A glutamate on a helix near the N-terminus marks this site on the target, a MarR family transcriptional regulator from Nocardia panacis. The starting nanobody (VHH) meets it with both a hydrogen bond and nonpolar packing. All structures and binding changes described here come from computation, and none has been measured.

Target sequence: MDPRALEILVKMGGLRGARTVEDIATFTRYGLDVTAAALDQLERRGSVERVAAWLPTAATHDRLVKRPDSFSHRQRIAVTVLHRCGARTGDEIAWLAGESATDMHRVVTWLHRFRCLYHVTAYQPVGRSRKPPNEPTNRIEDHPPLESENTTPTWG

Starting nanobody: QVQLQESGGGLVMTGGSLRLSCAVSGRTLSVAAMAWFRQAPGKEREFVSGMSWDDGRSYSADSVKDRFTISRDKTKNTVYLQMNSLKPEDTAVYYCAARYWSGIFGLIHENSYNYWGQGTQVTVSS

Predicted starting complex, target first:
């Protein structure tokens, strides 16, 4: 394995949740190409997984700044988290905001349907997905014999 | 209202250099990130190079990373793209894009920019 890929994986373990290539490149101080190649290698080895994350469109950023009350309560929460924190999954938005993951998933899907948000690819370590404390899951508790990769992403 | 004005395009021979400029004017809001995109005839617009003011970091597309350098002059509210070792494949309309919200988030994605220039033609001849 490329030593740079291993370093990236270790540093991602210190990040909470999924991040885009450009976020990881910024945090690790590698270039975009090195980071993208490392993430491809890590994904092929099963060490990271690809997930869909959200970002607001430029118009949505403008709307949040100029007319924040034009959003419904949960819409405003979602776009505020994304504006402040960058790309996040619906589960992460719900966790950060103390909202139901099911409700937040509906909100971000609606915002995407009306072109207020767009999808970007993000990555997270396998078995390190951040679960909201009050989210039910069907996955088994992780008991690592060697690598702690016993996780299945859960979306609502 | 923020206005972007590109300059510095033109005709140049293969192996030559150009420096593009993009001046930001209008409102007093601080620009927080700027990027260059380009569109060749018949192709989709693609990211070339971008930078975030707050991070001080810049990123460039693979095809240009050792030849093009993005830089800024905060006192002039101007971003530059130094293009060296130009190839015919670099022929395109080059667009400057800007946003006033900070960070690296979506720097490579055209959907994260509010303000766009009209474009400047760069033609690299054999």
């Amino acid at each position: 394995m490329d030593p740079r890929a291993l370093e990236i994986l270790v540093k991602m373990g210190g990040l909470r949740g999924a991040r885009t290539v450009e976020d990881i490149a910024t945090f690790t101080r590698y270039g975009l190409d090195v980071t993208a190649a490392a993430l491809d290698q890590l994904e092929r080895r099963g060490s990271v997984e690809r997930v869909a994350a959200w970002l607001p469109t430029a118009a949505t950023h403008d709307r949040l700044v100029k007319r924040p009350d034009s959003f419904s309560h949960r819409q405003r929460i979602a776009v505020t988290v994304l504006h402040r924190c960058g790309a996040r999954t619906g589960d992460e938005i719900a966790w950060l905001a103390g909202e139901s993951a099911t409700d937040m998933h509906r909100v971000v899907t609606w915002l995407h349907r009306f072109r207020c948000l767009y999808h970007v690819t993000a990555y997270q370590p396998v078995g390190r997905s951040r679960k909201p404390p009050n989210e039910p899951t069907n996955r088994i508790e992780d008991h690592p014999p060697l690598e702690s990769e016993n996780t299945t992403p859960t979306w609502g | 209202q923020v206005q972007l004005q590109e300059s510095g395009g033109g005709l140049v021979m293969t192996g030559g250099s150009l420096r593009l400029s993009c001046a930001v004017s209008g409102r007093t809001l601080s620009v927080a990130a700027m990027a260059w995109f380009r569109q060749a005839p018949g192709k989709e617009r693609e990211f070339v190079s971008g930078m975030s003011w707050d991070d001080g970091r810049s990123y460039s597309a693979d095809s240009v990373k050792d030849r093009f350098t993005i830089s800024r002059d905060k006192t002039k509210n101007t971003v530059y793209l130094q293009m060296n070792s130009l190839k015919p494949e670099d022929t395109a309309v080059y667009y400057c894009a800007a946003r006033y919200w900070s960070g690296i988030f979506g720097l490579i994605h055209e959907n994260s920019y509010n303000y766009w220039g009209q474009g400047t033609q760069v033609t690299v001849s054999s």

Numbering is sequential along each chain. The glutamate is target Glu22, engaged by His109 and Ile108 of the binder's CDR3. In the same loop, Phe105 rests on target Asp23, Cys85 and Gly86, and Trp101 on target His61. Framework Lys65 forms a salt bridge with target Asp33. Each candidate is built on the incumbent, the best design so far, and compared with it.

S112R+N114I is predicted to bind worse. In CDR3, Ser112 grazes target Ala58 and Tyr118, while Asn114 lies against Ala58 and hydrogen-bonds to target Asp62. Isoleucine cannot keep that bond, and arginine adds considerable bulk. The candidate has no reliable pose, and either mutation could be responsible.

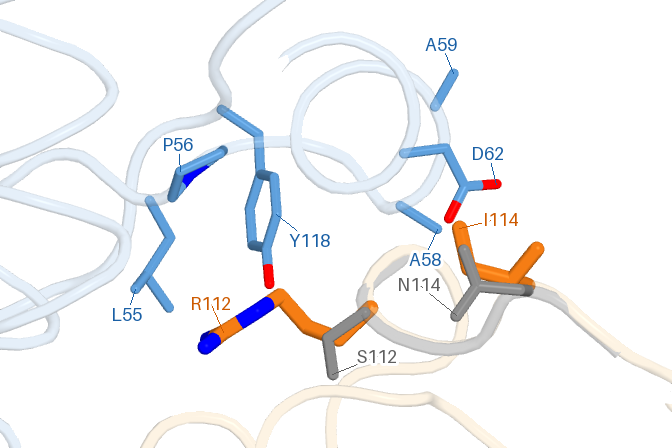
S112R+N114I overlaid on the incumbent's pose, with old side chains in gray, new ones in orange and target residues, including Ala58, Asp62 and Tyr118, in blue. In every panel, a dashed line is a polar contact in that particular model; the text goes by what most predictions agree on, which may be fewer bonds.

Computed binding goes down with W101H+N111I. Binder Trp101 covers target His61, and Asn111 pairs its backbone with target Ala58 while leaning on Tyr118. A smaller ring and a branched side chain could each disturb these CDR3 contacts, but the model settles on no clear arrangement.

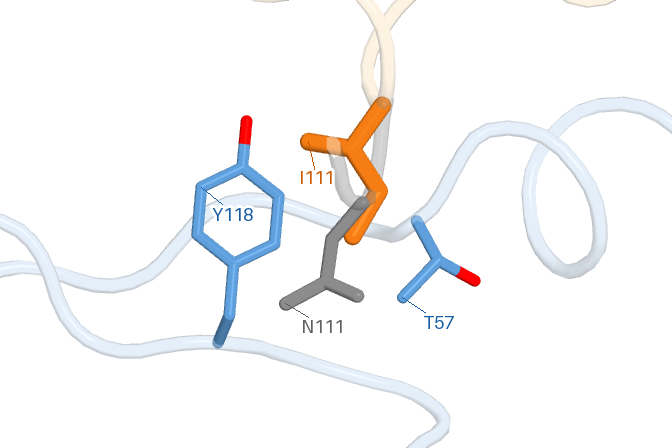
N111I near target Thr57 and Tyr118.

S112E is computed to be unfavorable. The serine's light contact with target Ala58 and Tyr118 gives way to an uncertain pose, which suggests that a longer, negatively charged side chain fits poorly here.

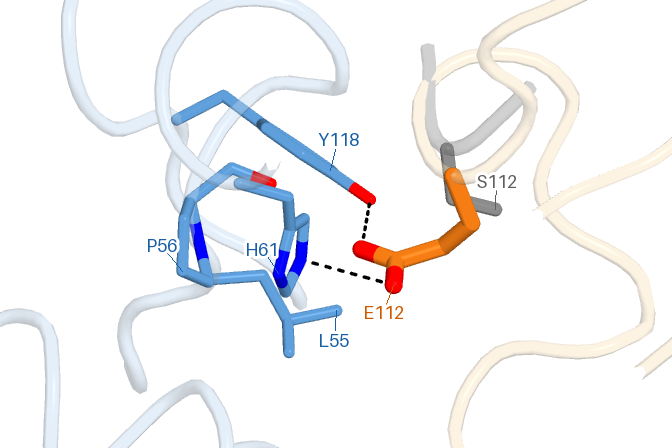
S112E near target Leu55, Pro56, His61 and Tyr118.

D54S is predicted to stabilize the complex and becomes the incumbent. Neither residue at this CDR2 position touches the target consistently, so direct contacts do not explain the gain. The pose shifts, perhaps in response to the lost charge or an altered loop shape.

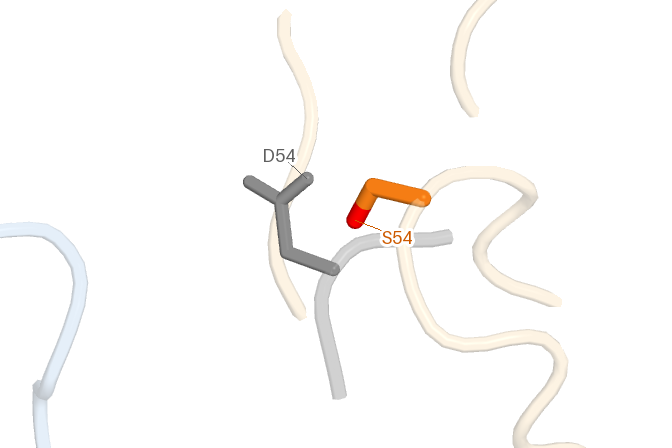
D54S, with no target residue close enough to be drawn.

With Y100F+Y113S, computed binding falls sharply. Binder Tyr100 lies against target Asp62, and Tyr113 just reaches Ala58. The candidate removes a hydroxyl from one CDR3 position and a ring from the other. It cannot be placed with confidence, and the two effects cannot be separated.

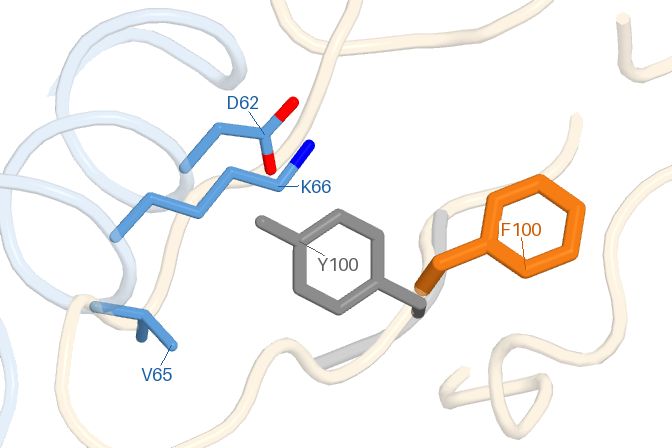
Y100F overlaid on the incumbent's pose, near target Asp62, Val65 and Lys66.

F105Y is predicted to destabilize the complex. In the incumbent, the binder's phenylalanine sits against target Cys85, Gly86 and Pro144. The added hydroxyl may lack room or a partner in this setting, although no dependable pose emerges to show it.

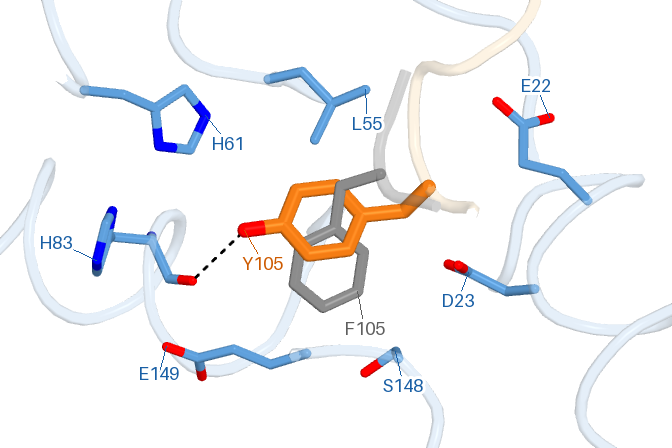
F105Y near target Glu22, Asp23, His61 and His83.

Y100V+F105Y is predicted to bind better, and both mutations are carried forward. Binder Val100 only brushes target Asp62, where the tyrosine had packed. In a shifted pose, Tyr105 contacts target Leu55, His61 and Gly86 and hydrogen-bonds to the backbone of Leu82 and His83. The backbones of binder Gly106 and Leu107 now bond to target Glu22, while His109 loses its bond there and Ile104 leaves target Thr26.

Because F105Y alone is computed to be unfavorable, the smaller residue at position 100 may let CDR3 settle where the hydroxyl finds partners. Y100V is not tested alone.

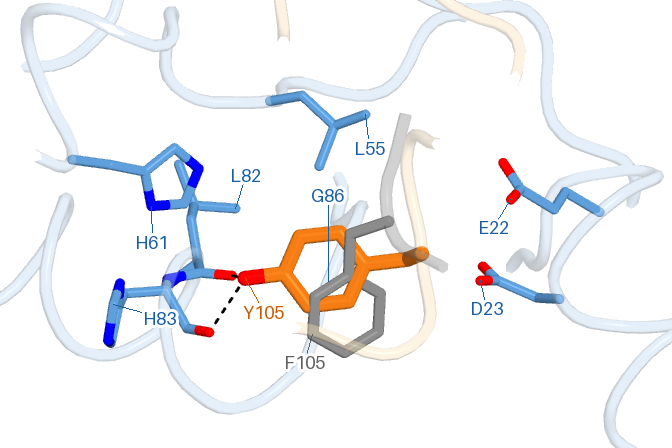
F105Y, made together with Y100V, among target Leu55, His61, Leu82, His83 and Gly86.

G106F is computed to be strongly unfavorable. Binder Gly106 brings its backbone up to target Glu22, an approach made easier by having no side chain. Phenylalanine yields no trustworthy pose, plausibly because it crowds the interface or restricts the bend of the loop.

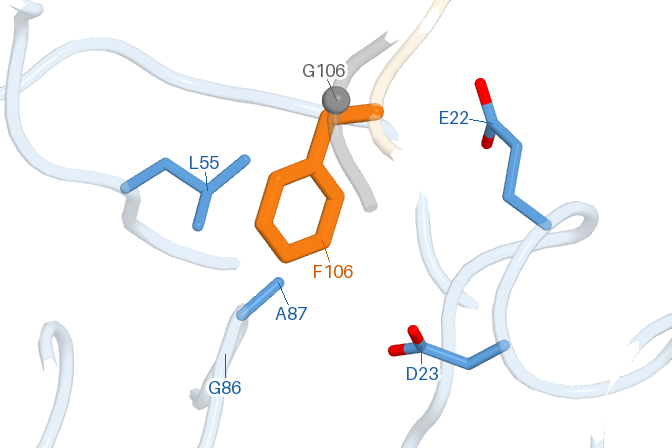
G106F near target Glu22, Asp23 and Leu55.

Y113L is predicted to bind far worse, leaving the pose unresolved. The slight contact between binder Tyr113 and target Ala58 hardly explains so large a drop. The ring may instead support the fold of CDR3, which would also fit the earlier result with serine here.

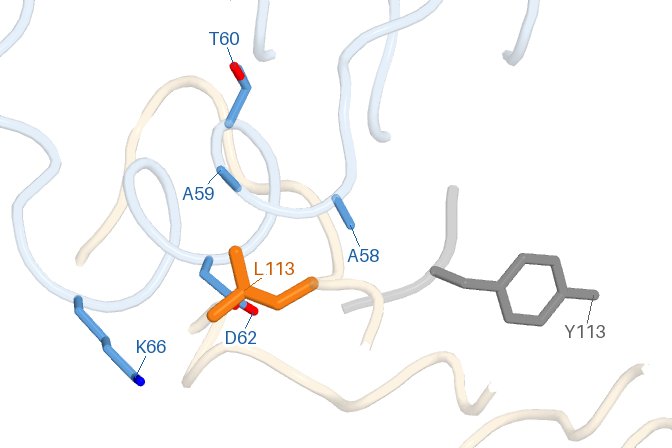
Y113L overlaid on the incumbent's pose, near target Ala58, Ala59 and Asp62.

Computed binding drops steeply with I108T. In CDR3, the isoleucine packs against target Glu22, whereas threonine hydrogen-bonds to it. The pose moves, costing binder Lys65 its packing on target Asp33 and Tyr105 its bond to the Leu82 backbone. Nonpolar bulk appears to be worth more here than another polar partner for the glutamate.

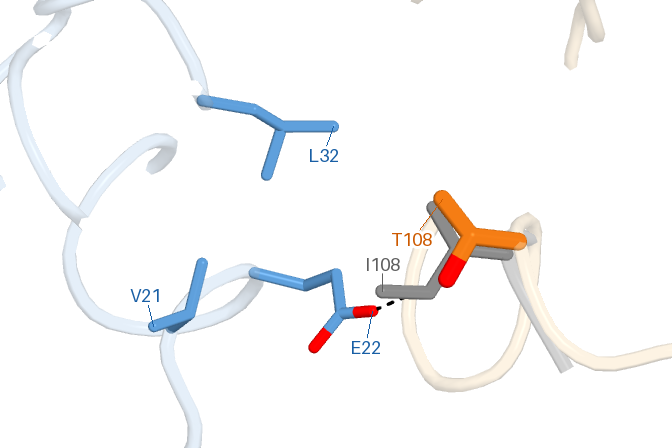
I108T beside target Val21, Glu22 and Leu32.

A33Y raises computed binding and joins the incumbent. The CDR1 alanine has no lasting target contact, but tyrosine reaches Thr152 in the target's C-terminal loop, both packing and hydrogen-bonding there. As the pose shifts, binder Arg57 and Tyr59 also meet Thr152, and Tyr59 exchanges target Leu32 for Trp155. Binder Tyr105 gives up Leu55 and its bond to Leu82. The new cluster around Thr152 probably outweighs those losses.

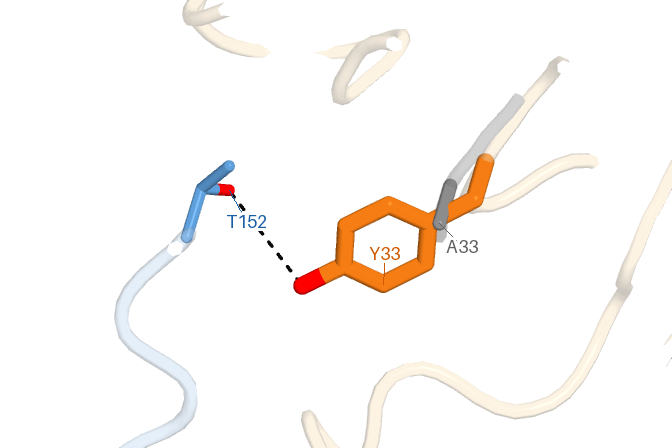
A33Y beside target Thr152.

Y105F+S112M is predicted to destabilize the complex severely. Binder Tyr105 now rests on target Asp23, Cys85, Gly86 and Leu146 and bonds to the Leu146 backbone, while Ser112 bonds to target Tyr118. The candidate removes both hydroxyls and has no well-defined pose. Either loss could matter, as could the size of methionine.

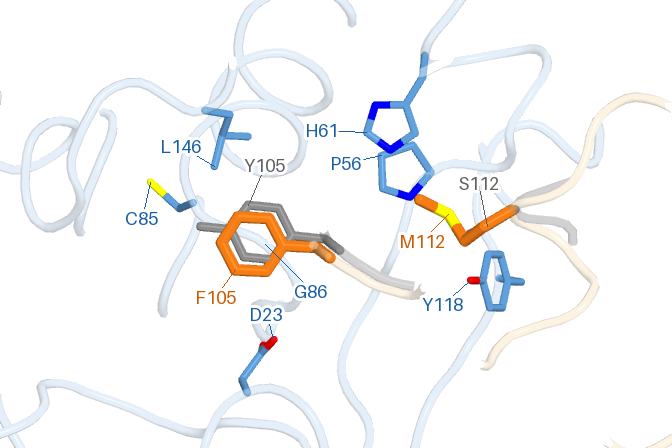
Y105F+S112M near target Asp23, Cys85, Gly86, Tyr118 and Leu146.

G103F is predicted to bind much worse. This CDR3 glycine makes no regular target contact, while phenylalanine packs against target His61 and His83, and binder Trp101 gains target Asp62 and Val65. However, the shifted pose takes binder Arg57 and Tyr59 off Thr152 and breaks the bond from binder Asp62 to the target Asp33 backbone. The local gains seem to cost more valuable contacts elsewhere.

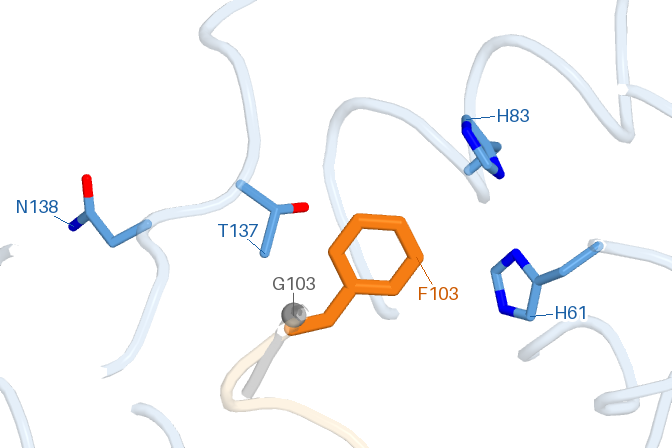
G103F near target His61 and His83, with the incumbent overlaid on the new pose.

G106K sends computed binding far down. The binder's glycine now lies at the edge of contact with target Leu55 and Tyr118. Lysine might be expected to suit nearby target Glu22 and Asp23, yet no convincing pose results. As with phenylalanine, space or backbone freedom may be the limit.

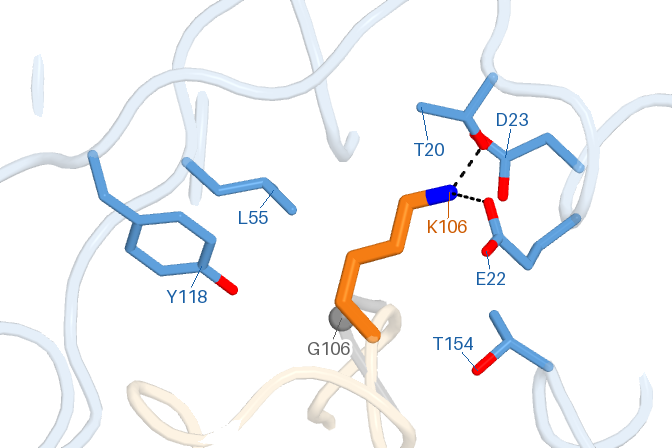
G106K near target Glu22, Asp23, Leu55 and Tyr118.

N111R leaves computed binding about level, and the incumbent stays. The binder's arginine keeps the backbone bond to target Ala58 and the packing on Tyr118, but brings its charge close to target Arg115. The tolerance probably reflects a hydrogen bond that does not require the asparagine side chain.

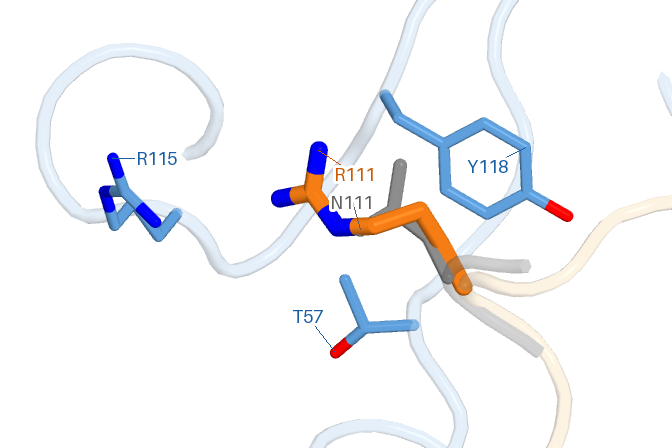
N111R near target Thr57, Arg115 and Tyr118.

G106L is computed to be highly unfavorable. Leucine could in principle build on the glycine's faint contact with target Leu55 and Tyr118, but its pose is indeterminate. Aromatic, charged and aliphatic replacements all fare similarly, pointing to a need for glycine's small size or flexibility.

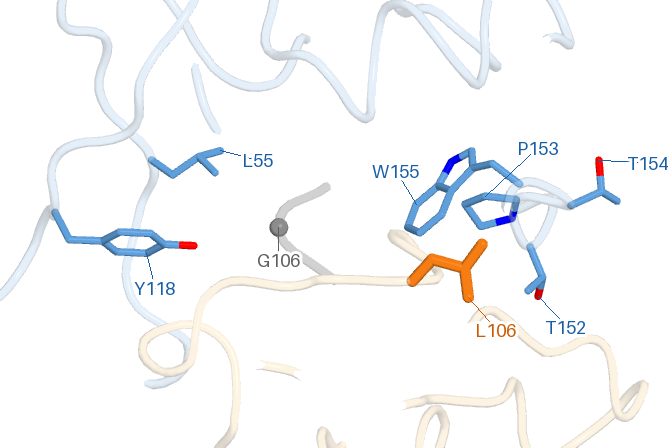
G106L overlaid on the incumbent's pose, near target Leu55, Tyr118 and Pro153.

The best design carries A33Y+D54S+Y100V+F105Y. It is predicted to bind far better than the starting nanobody, with a confidently modelled interface.

Final nanobody: QVQLQESGGGLVMTGGSLRLSCAVSGRTLSVAYMAWFRQAPGKEREFVSGMSWSDGRSYSADSVKDRFTISRDKTKNTVYLQMNSLKPEDTAVYYCAARVWSGIYGLIHENSYNYWGQGTQVTVSS

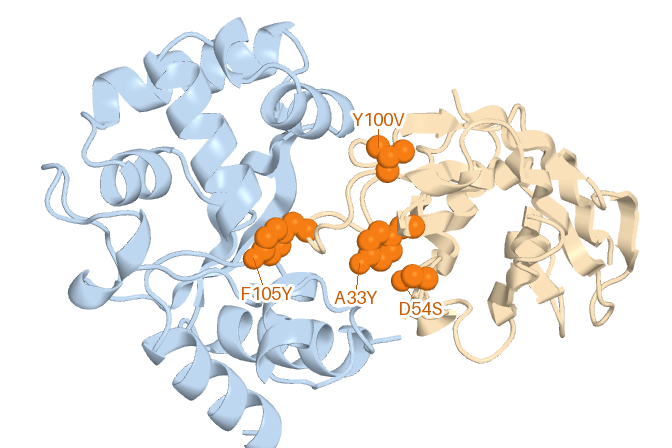
The final complex, with the target in pale blue, the binder in pale orange and side chains that differ from the start as orange spheres.

For this target, the predictions favor a binder that holds both the Glu22 region and the C-terminal loop. Target Glu22 takes a hydrogen bond from binder His109 and nonpolar packing from Ile108, which also reaches target Trp155. Target Thr152 suits a ring with a hydroxyl at binder position 33, supported by Ser52, Arg57 and Tyr59. Binder Tyr105 covers target Cys85 and Gly86 and bonds to the Leu146 backbone, but is favored only in company with Val100.

Around these, the modelled interface uses the aromatic Trp101 against target His61 and His83, and the positive Lys65 against target Asp33. Small polar side chains, Ser112 and Asn114, bond to target Tyr118 and Asp62 respectively, while position 111 pairs with target Ala58 through its backbone. Away from the contacts, serine is preferred to aspartate at binder position 54.

The predictions argue against large residues in place of binder Gly103 or Gly106, threonine at 108, long side chains at 112 and loss of the ring at 113. An added contact appears useful only when the rest of the interface can accommodate it.